# A minibinder against an HxlR-type helix-turn-helix protein

The target, an HTH HxlR-type domain-containing protein from Gammaproteobacteria: MTRKRLNAYNCSIARTLDIVGDQWSILIVRDAFLGIETFSGFLNRIGVARNILTNRLEKLVKHNILSKEVTSTKRARYTLTQRGKELLPTLIAIMQWGDKWLFEAGEEPVRVVDRETRSPIQQVGIVSRSGRFLSPEDLLFERGPGVRDDD

The starting binder, 68 residues long: HGNEIAAILAELEAEGDGPYADAQEYLRKAFESGDDDKLRKVTRDMVKDWSDDAEVVALLNQILAALS

This is the structural model for those sequences.
């Protein structure tokens, strides 16, 4: 029996999880946003086994989430690509959910502020084309143009 | 001094999981060249480039001490 892969699903979330759905990849992307670029930097912050970190960094490079560049002393440095940078709203939404449900009020470990005003950002939300914030009951999930007959 | 540096390189290479293989080879080639000025320069460049890795920097500084 062939194991079904997430990337074979006609589902955007499933295909995304095939890339970043392991325990470590989102934390690596978070640390890359914080300016960590080196294997040692990721290792120190995440504390995962070296072979696991190697495999995750290679996978993120393979899927163009990170770009790998080599220094004059042959050291690998990893930075976010444009595709990787577009994960930022996703990371912020995860962090805001964690702050609300997994920490006491006022005990969040990281504050995200607007650099210009130094004010806290709003919660990441779903916004209609007219600019109205939508709640879950305002949403309708319809067939998209990529639906296949056998899906 | 060669034996001492070879032992330090072996210790660096025992830590070798991750994307270190190219850097380890680069340093070892400088050592195997027999050119102490080249090894010293490469090692000093690596101390700067690897400054966030205290364990690697400690071993690189031992190489520099052996060359002094």
């Amino acid at each position: 029996m062939t194991r079904k892969r997430l990337n074979a699903y006609n589902c955007s979330i499933a295909r995304t999880l095939d890339i970043v759905g392991d325990q470590w990849s989102i934390l690596i992307v978070r640390d890359a946003f914080l300016g960590i670029e080196t294997f040692s930097g990721f290792l120190n912050r995440i504390g995962v086994a070296r072979n696991i970190l190697t495999n995750r960094l290679e996978k993120l490079v393979k899927h163009n989430i990170l770009s790998k560049e080599v220094t004059s002393t042959k050291r690998a440095r990893y930075t976010l690509t444009q595709r990787g940078k577009e994960l930022l709203p996703t990371l912020i939404a995860i962090m805001q959910w964690g702050d609300k449900w997994l920490f006491e009020a006022g005990e969040e470990p990281v504050r995200v502020v607007d650099r210009e005003t130094r004010s806290p950002i709003q919660q990441v939300g779903i916004v209609s084309r007219s600019g109205r914030f939508l709640s879950p009951e305002d949403l309708l999930f319809e067939r998209g143009p990529g639906v296949r007959d056998d899906d | 001094h060669g034996n001492e540096i070879a032992a330090i390189l072996a210790e660096l290479e025992a830590e070798g999981d991750g994307p270190y293989a190219d850097a380890q080879e680069y340093l070892r080639k400088a050592f195997e060249s027999g050119d102490d000025d080249k090894l010293r320069k490469v090692t000093r460049d690596m101390v700067k480039d690897w400054s966030d890795d205290a364990e690697v920097v400690a071993l690189l500084n031992q190489i520099l001490a052996a060359l002094s």

The site combined a helical region of the target, bearing F39, S40, R50 and T54 and bordered by T38, with the strands and turn running from T71 to Y78. It offered positive charges, hydroxyl groups and some aromatic surface. All structures and binding effects described here were predicted by computation, and none was measured in a laboratory.

At each step, a script made one or more swaps in the best binder so far, the incumbent, and the variant was compared with it.

## The second helix and its flanking loops

Step 1 was Y26L, in the binder's second helix, where the tyrosine lay against target T73 and K74. Predicted affinity fell. Leucine reached the same residues and binder D22 now met K74, but binder Y20, A23 and D49 lost packing against the target. A broad ring may have seated the helix better than a branched chain could.

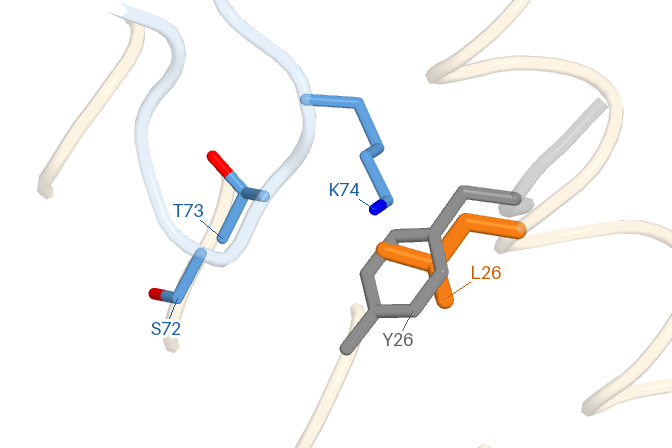
Y26L beside target S72, T73 and K74, with the old side chain in gray, the new one in orange and target residues in blue. Only one of the repeated predictions is pictured each time, with dashes for its possible hydrogen bonds; some don't hold up in repeat predictions, and the text doesn't count them.

Step 2 made D52H, in the loop after the third helix. The aspartate had packed against target T38, hydrogen-bonded to it and formed a salt bridge with target R75. Computed binding went down sharply, and the variant could not be placed reliably. Histidine, larger and mostly neutral, was probably a poor substitute for a carboxylate facing arginine.

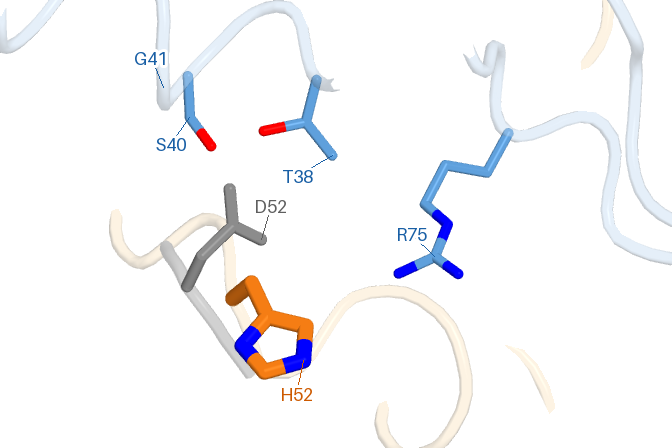
D52H with target T38, S40, G41 and R75.

In step 3, Y20V replaced a second-helix tyrosine that rested on target F39 and hydrogen-bonded to S40. The variant was predicted to bind more weakly. Valine only grazed target R50, apparently giving up the old contacts without supplying a useful alternative.

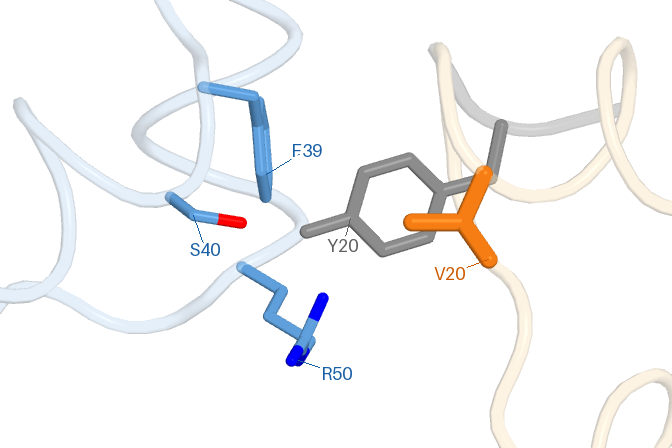
Y20V with target F39, S40 and R50.

Step 4, Y26I+D52A, changed both the ring on target T73 and K74 and the acid on T38 and R75. The modelled interface deteriorated severely, leaving no dependable pose. Alanine could not form the salt bridge, but the two swaps' shares of the loss could not be separated.

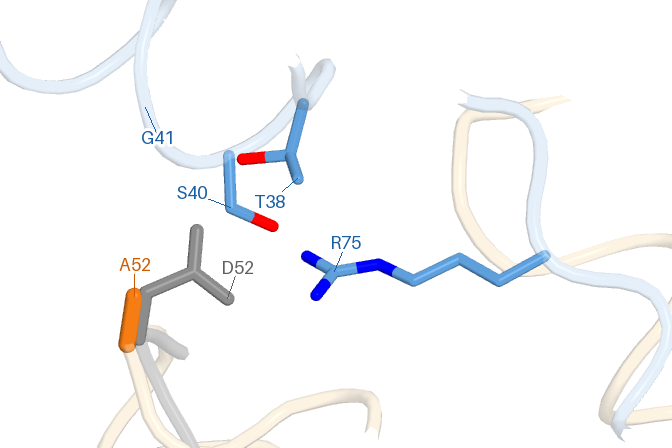
D52A near target T38, S40, G41 and R75, with the variant laid onto the earlier design's pose.

Step 5 tried P19L in the loop before the second helix, where proline nestled against target F39, A76 and Y78. Predicted affinity held about level, and the incumbent stayed. Leucine packed on F39 and R50 instead, while binder Y20 slipped off F39. One set of nonpolar contacts seemed to have been traded for a comparable one.

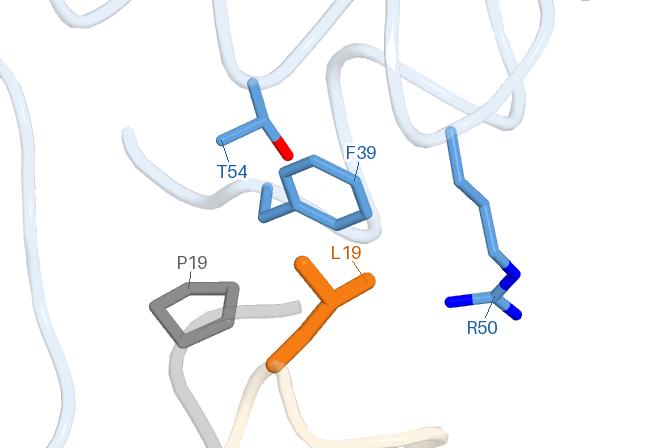
P19L near target F39, R50 and T54, with the old binder laid onto the new pose.

Step 6 was D52R+E55Q. Binder D52 engaged target T38 and R75, whereas E55, in the fourth helix, merely brushed R50. The variant was predicted to bind far more weakly, and its placement was uncertain. An arginine facing target R75 plausibly turned attraction into repulsion, although E55Q also removed a negative charge.

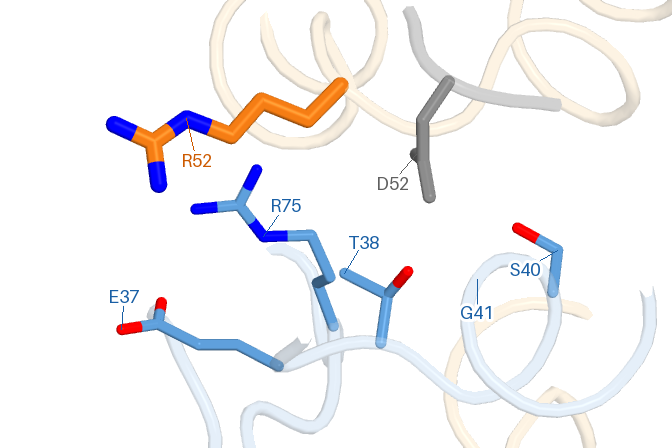
D52R with target E37, T38, S40, G41 and R75.

## The face against the target's strands

Step 7, A23R+M46N, altered a second-helix alanine touching target K74 and a third-helix methionine touching T73. Computed binding dropped steeply, and no trustworthy pose emerged. Arginine might have crowded or repelled the lysine, and asparagine offered less nonpolar surface than methionine. Either could have been responsible.

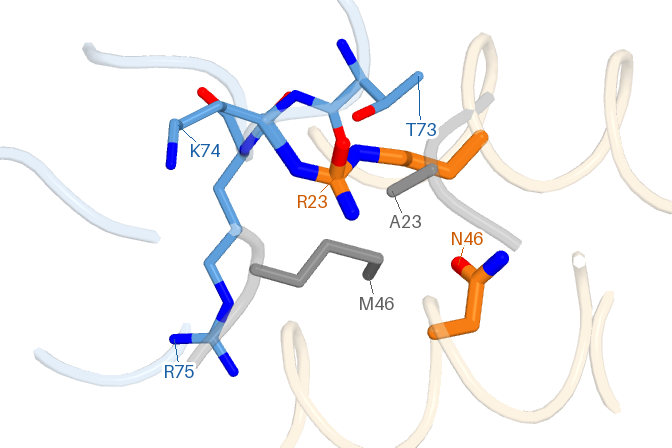
A23R+M46N with target T73, K74 and R75.

Step 8 combined Y20D+W50F. The tyrosine had contacted target F39 and S40, and the tryptophan, in the third helix, had lain against R75. Predicted affinity rose, and this variant became the incumbent. D20 formed a salt bridge with R75, while F50 kept a ring against that arginine. Pairing an acid with an aromatic plausibly suited its charged, flat guanidinium group, but the gain belonged to the two swaps together.

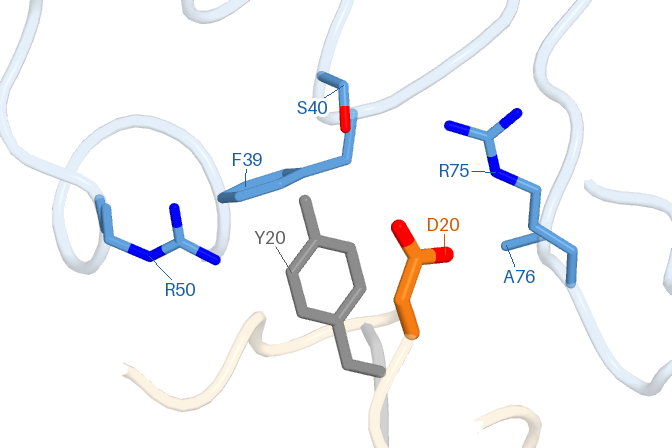
Y20D with target F39, S40, R50, R75 and A76.

Step 9 made D49S in the third helix. This aspartate hydrogen-bonded to target T71 and T73, packed on T71 and R75, shared backbone hydrogen bonds with R75 and R77, and formed a salt bridge with R77. The modelled interface deteriorated. Serine retained the backbone bonds and the link to T73, but lost T71 and the salt bridge. Binder A23 gained contact with R75, while D53 left S40. The carboxylate's charge and reach probably mattered beyond what a hydroxyl could provide.

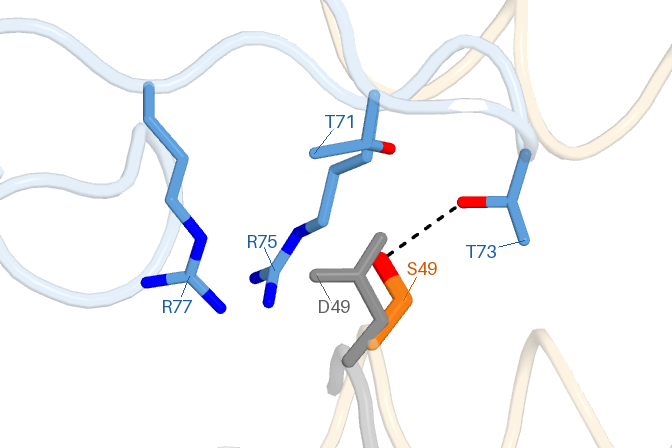
D49S with target T71, T73, R75 and R77.

Step 10, Y26V, returned to the tyrosine on target T73 and K74. Computed binding went down a long way. Valine touched only K74, and a new backbone hydrogen bond between binder E15 and target R50 did not compensate. Valine was probably too short to cover the turn, and it is also less comfortable in a helix.

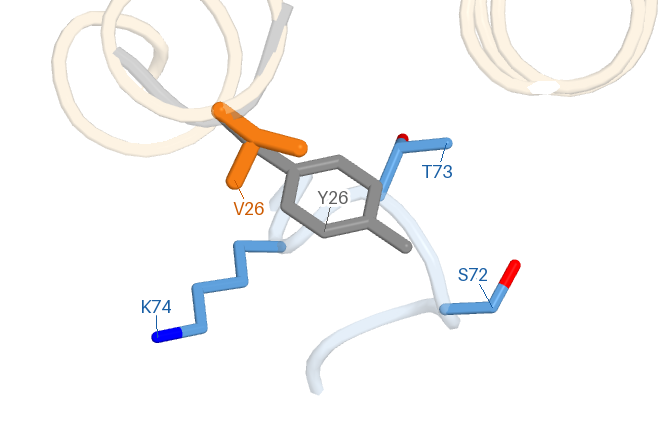
Y26V with target S72, T73 and K74.

## The fourth helix

In step 11, A66V changed a residue near the binder's C-terminus that had no lasting contact with the target. Predicted affinity was essentially unchanged, and the swap was not kept. Valine stayed clear of the target too, so its extra bulk presumably had nothing to act on.

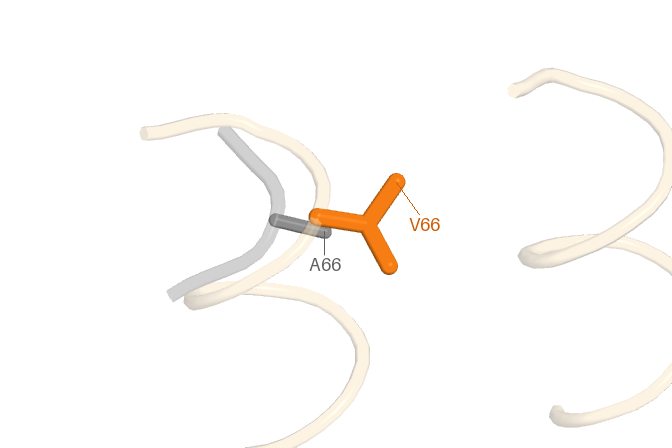
A66V, with no target residue near enough to be drawn.

Step 12 was N61R, at another fourth-helix position away from the target. Computed binding stayed about the same, so the incumbent remained. The arginine found no partner. Binder E15 gained a backbone hydrogen bond with target R50 and P19 met T54, evidently to little effect.

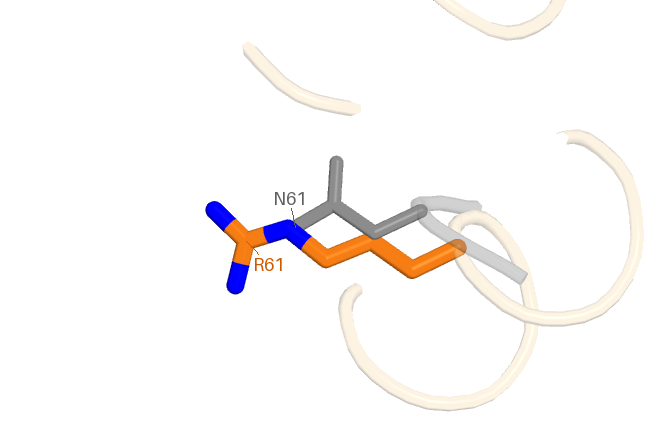
N61R, with no target residue within drawing range.

## The first loop and the second helix

Step 13 joined G18P+Y26H. The loop glycine lightly touched target T54, and the tyrosine covered T73 and K74. The variant was predicted to bind much more weakly. Both new residues kept those contacts, although binder D53 lost its hydrogen bond to target S40. Proline might have strained the loop, or the smaller, more polar ring might have packed less well, but the contacts did not settle the cause.

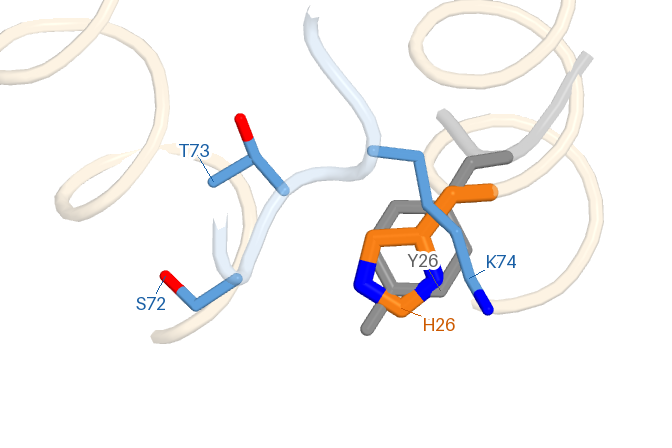
Y26H with target S72, T73 and K74.

Step 14 made G16A, at a first-loop glycine without a persistent target contact. The modelled interface neither improved nor deteriorated appreciably, and glycine was retained. Alanine also made no steady contact, and the loop seemed simply to tolerate a methyl group.

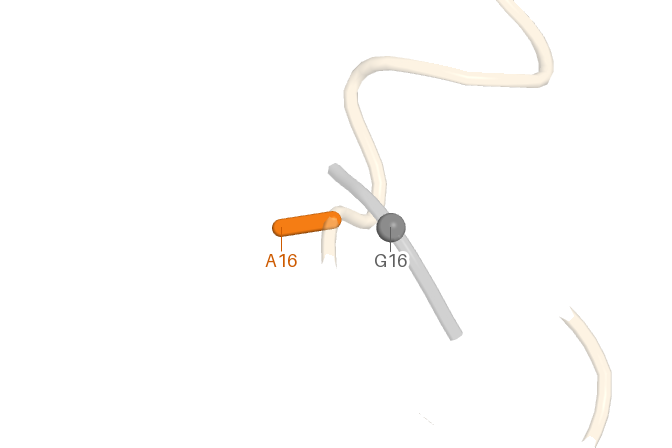
G16A, with no target residue close enough to show.

In step 15, D20F replaced the aspartate paired with target R75. Predicted affinity fell. Phenylalanine packed on target F39, as the original tyrosine had, but could form no salt bridge. This suggested that a small acid suited the position better than a ring, at least with F50 present.

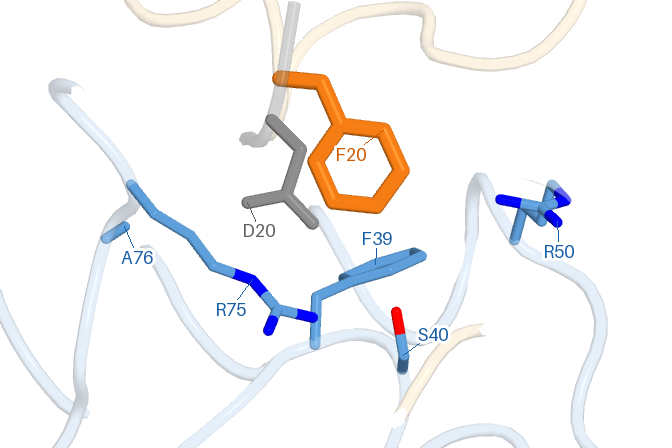
D20F with target F39, S40, R50, R75 and A76.

Step 16, G16L, revisited the loop glycine that stood clear of the target. The modelled interface improved, and the variant took over as incumbent. Leucine itself made no steady target contact. However, binder D17 now packed on target R50 and formed a salt bridge with it, and P19 met T54, while D20 lost its bridge to R75. The effect was probably indirect, with the larger side chain settling the loop in a way that alanine had not.

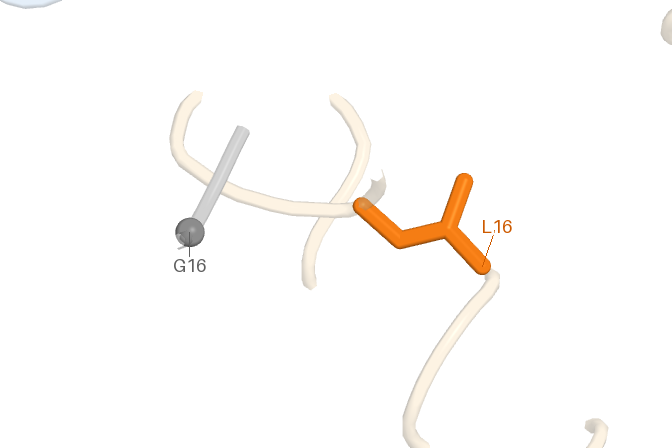
G16L, with the old binder laid onto the new pose and no target residue near enough to be drawn.

## The acids around target S40 and R75

Step 17 repeated D52H in the new incumbent, where the aspartate still held target T38 and R75. Computed binding went down heavily. Histidine made no stable contact, and binder D53 lost its packing on S40. Binder D20 and D53 both formed salt bridges with R75 without making up the loss, which implied that the placement of D52 mattered as well as its charge.

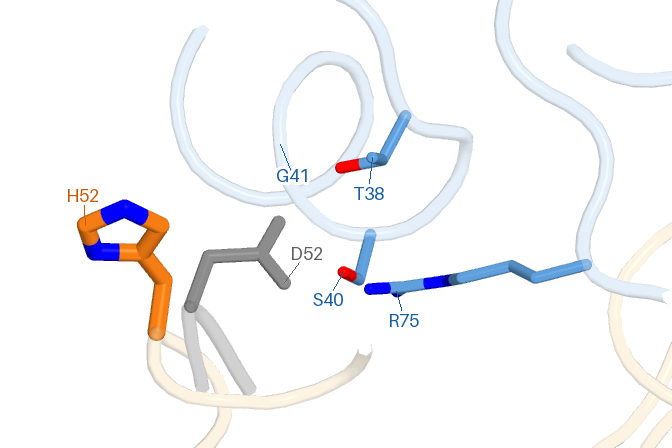
D52H with target T38, S40, G41 and R75.

Step 18 was A14V+D53Q. The first-helix alanine skimmed target R50, and the loop aspartate packed on S40 and hydrogen-bonded to it. The variant was predicted to bind more weakly. Valine had no steady contact, while glutamine kept S40 and added a hydrogen bond to R75. Binder D20 regained its bridge to R75, but P19 lost packing on target Y78 and D52 on T38. Lost charge or a shifted fit could have explained the result, and neither swap was tested alone.

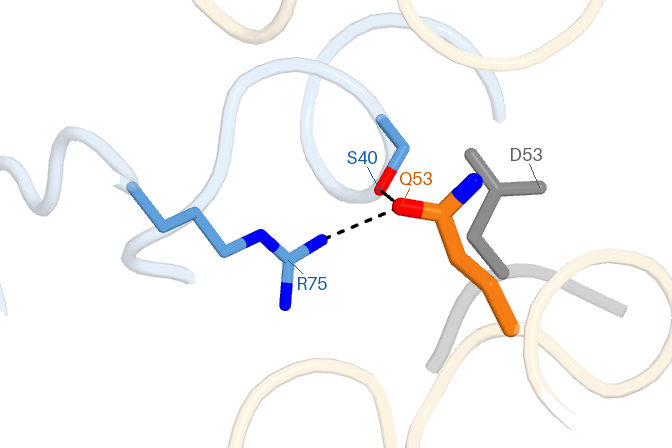
D53Q with target S40 and R75.

Step 19 made E13K+D20Y. The first-helix glutamate had no regular target partner, and the aspartate now only skirted target F39, S40, R75 and A76. Predicted affinity fell sharply. Lysine remained out of contact, tyrosine packed on F39, and binder D52 gained a hydrogen bond to S40. Packing was lost between binder D17 and target R50, P19 and Y78, and D52 and T38. Removing two acids and adding a base plausibly disfavored this positively charged site, though the blame could not be divided.

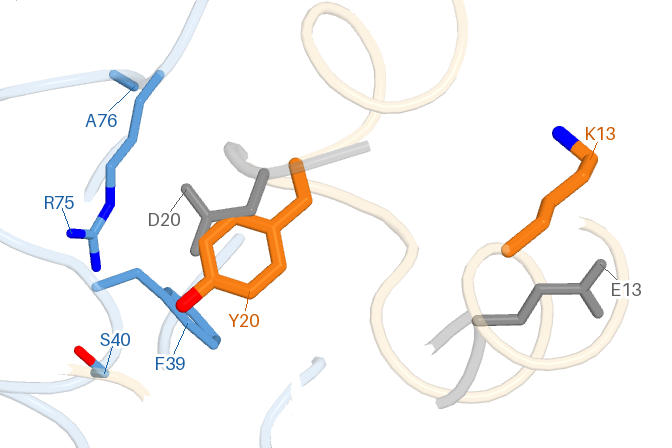
E13K+D20Y with target F39, S40, R75 and A76.

## The interface as a whole

The best design came from step 16 and carried G16L+Y20D+W50F. It was predicted to bind far more tightly than the starting binder, with a confidently modelled interface.

Its sequence: HGNEIAAILAELEAELDGPDADAQEYLRKAFESGDDDKLRKVTRDMVKDFSDDAEVVALLNQILAALS

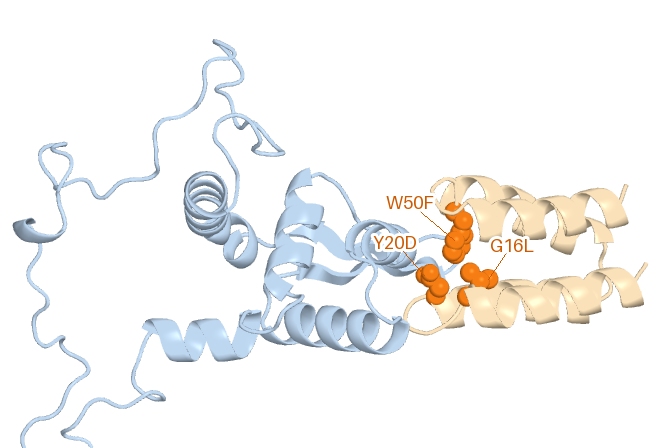
The whole final complex, with the target in pale blue, the binder in pale orange and the side chains that differ from the start as orange spheres.

The predictions favored short acids placed precisely against the target's arginines and hydroxyls. Binder D52 served target T38 and R75, and D49 served T71, T73 and R77. Binder D17 with target R50, and D53 with S40, extended the pattern, though neither acid was tested alone. Aspartate was also preferred to phenylalanine at binder position 20, even though its salt bridge did not persist.

Around these acids, the favored design placed tyrosine at binder position 26 over target T73 and K74, and an aromatic ring at 50 against R75. It kept A23 and M46 beside the same turn, and a nonpolar residue at 19, proline or leucine, on target F39. Leucine at binder position 16 appeared to help by shaping the loop, whereas the swaps at 61 and 66 made little difference.

The predictions argued against replacing D52 or D49, shrinking Y26, or putting valine or a ring at position 20. More tentatively, since such swaps came only in pairs, they also argued against adding positive charge to the binder near this arginine-rich site.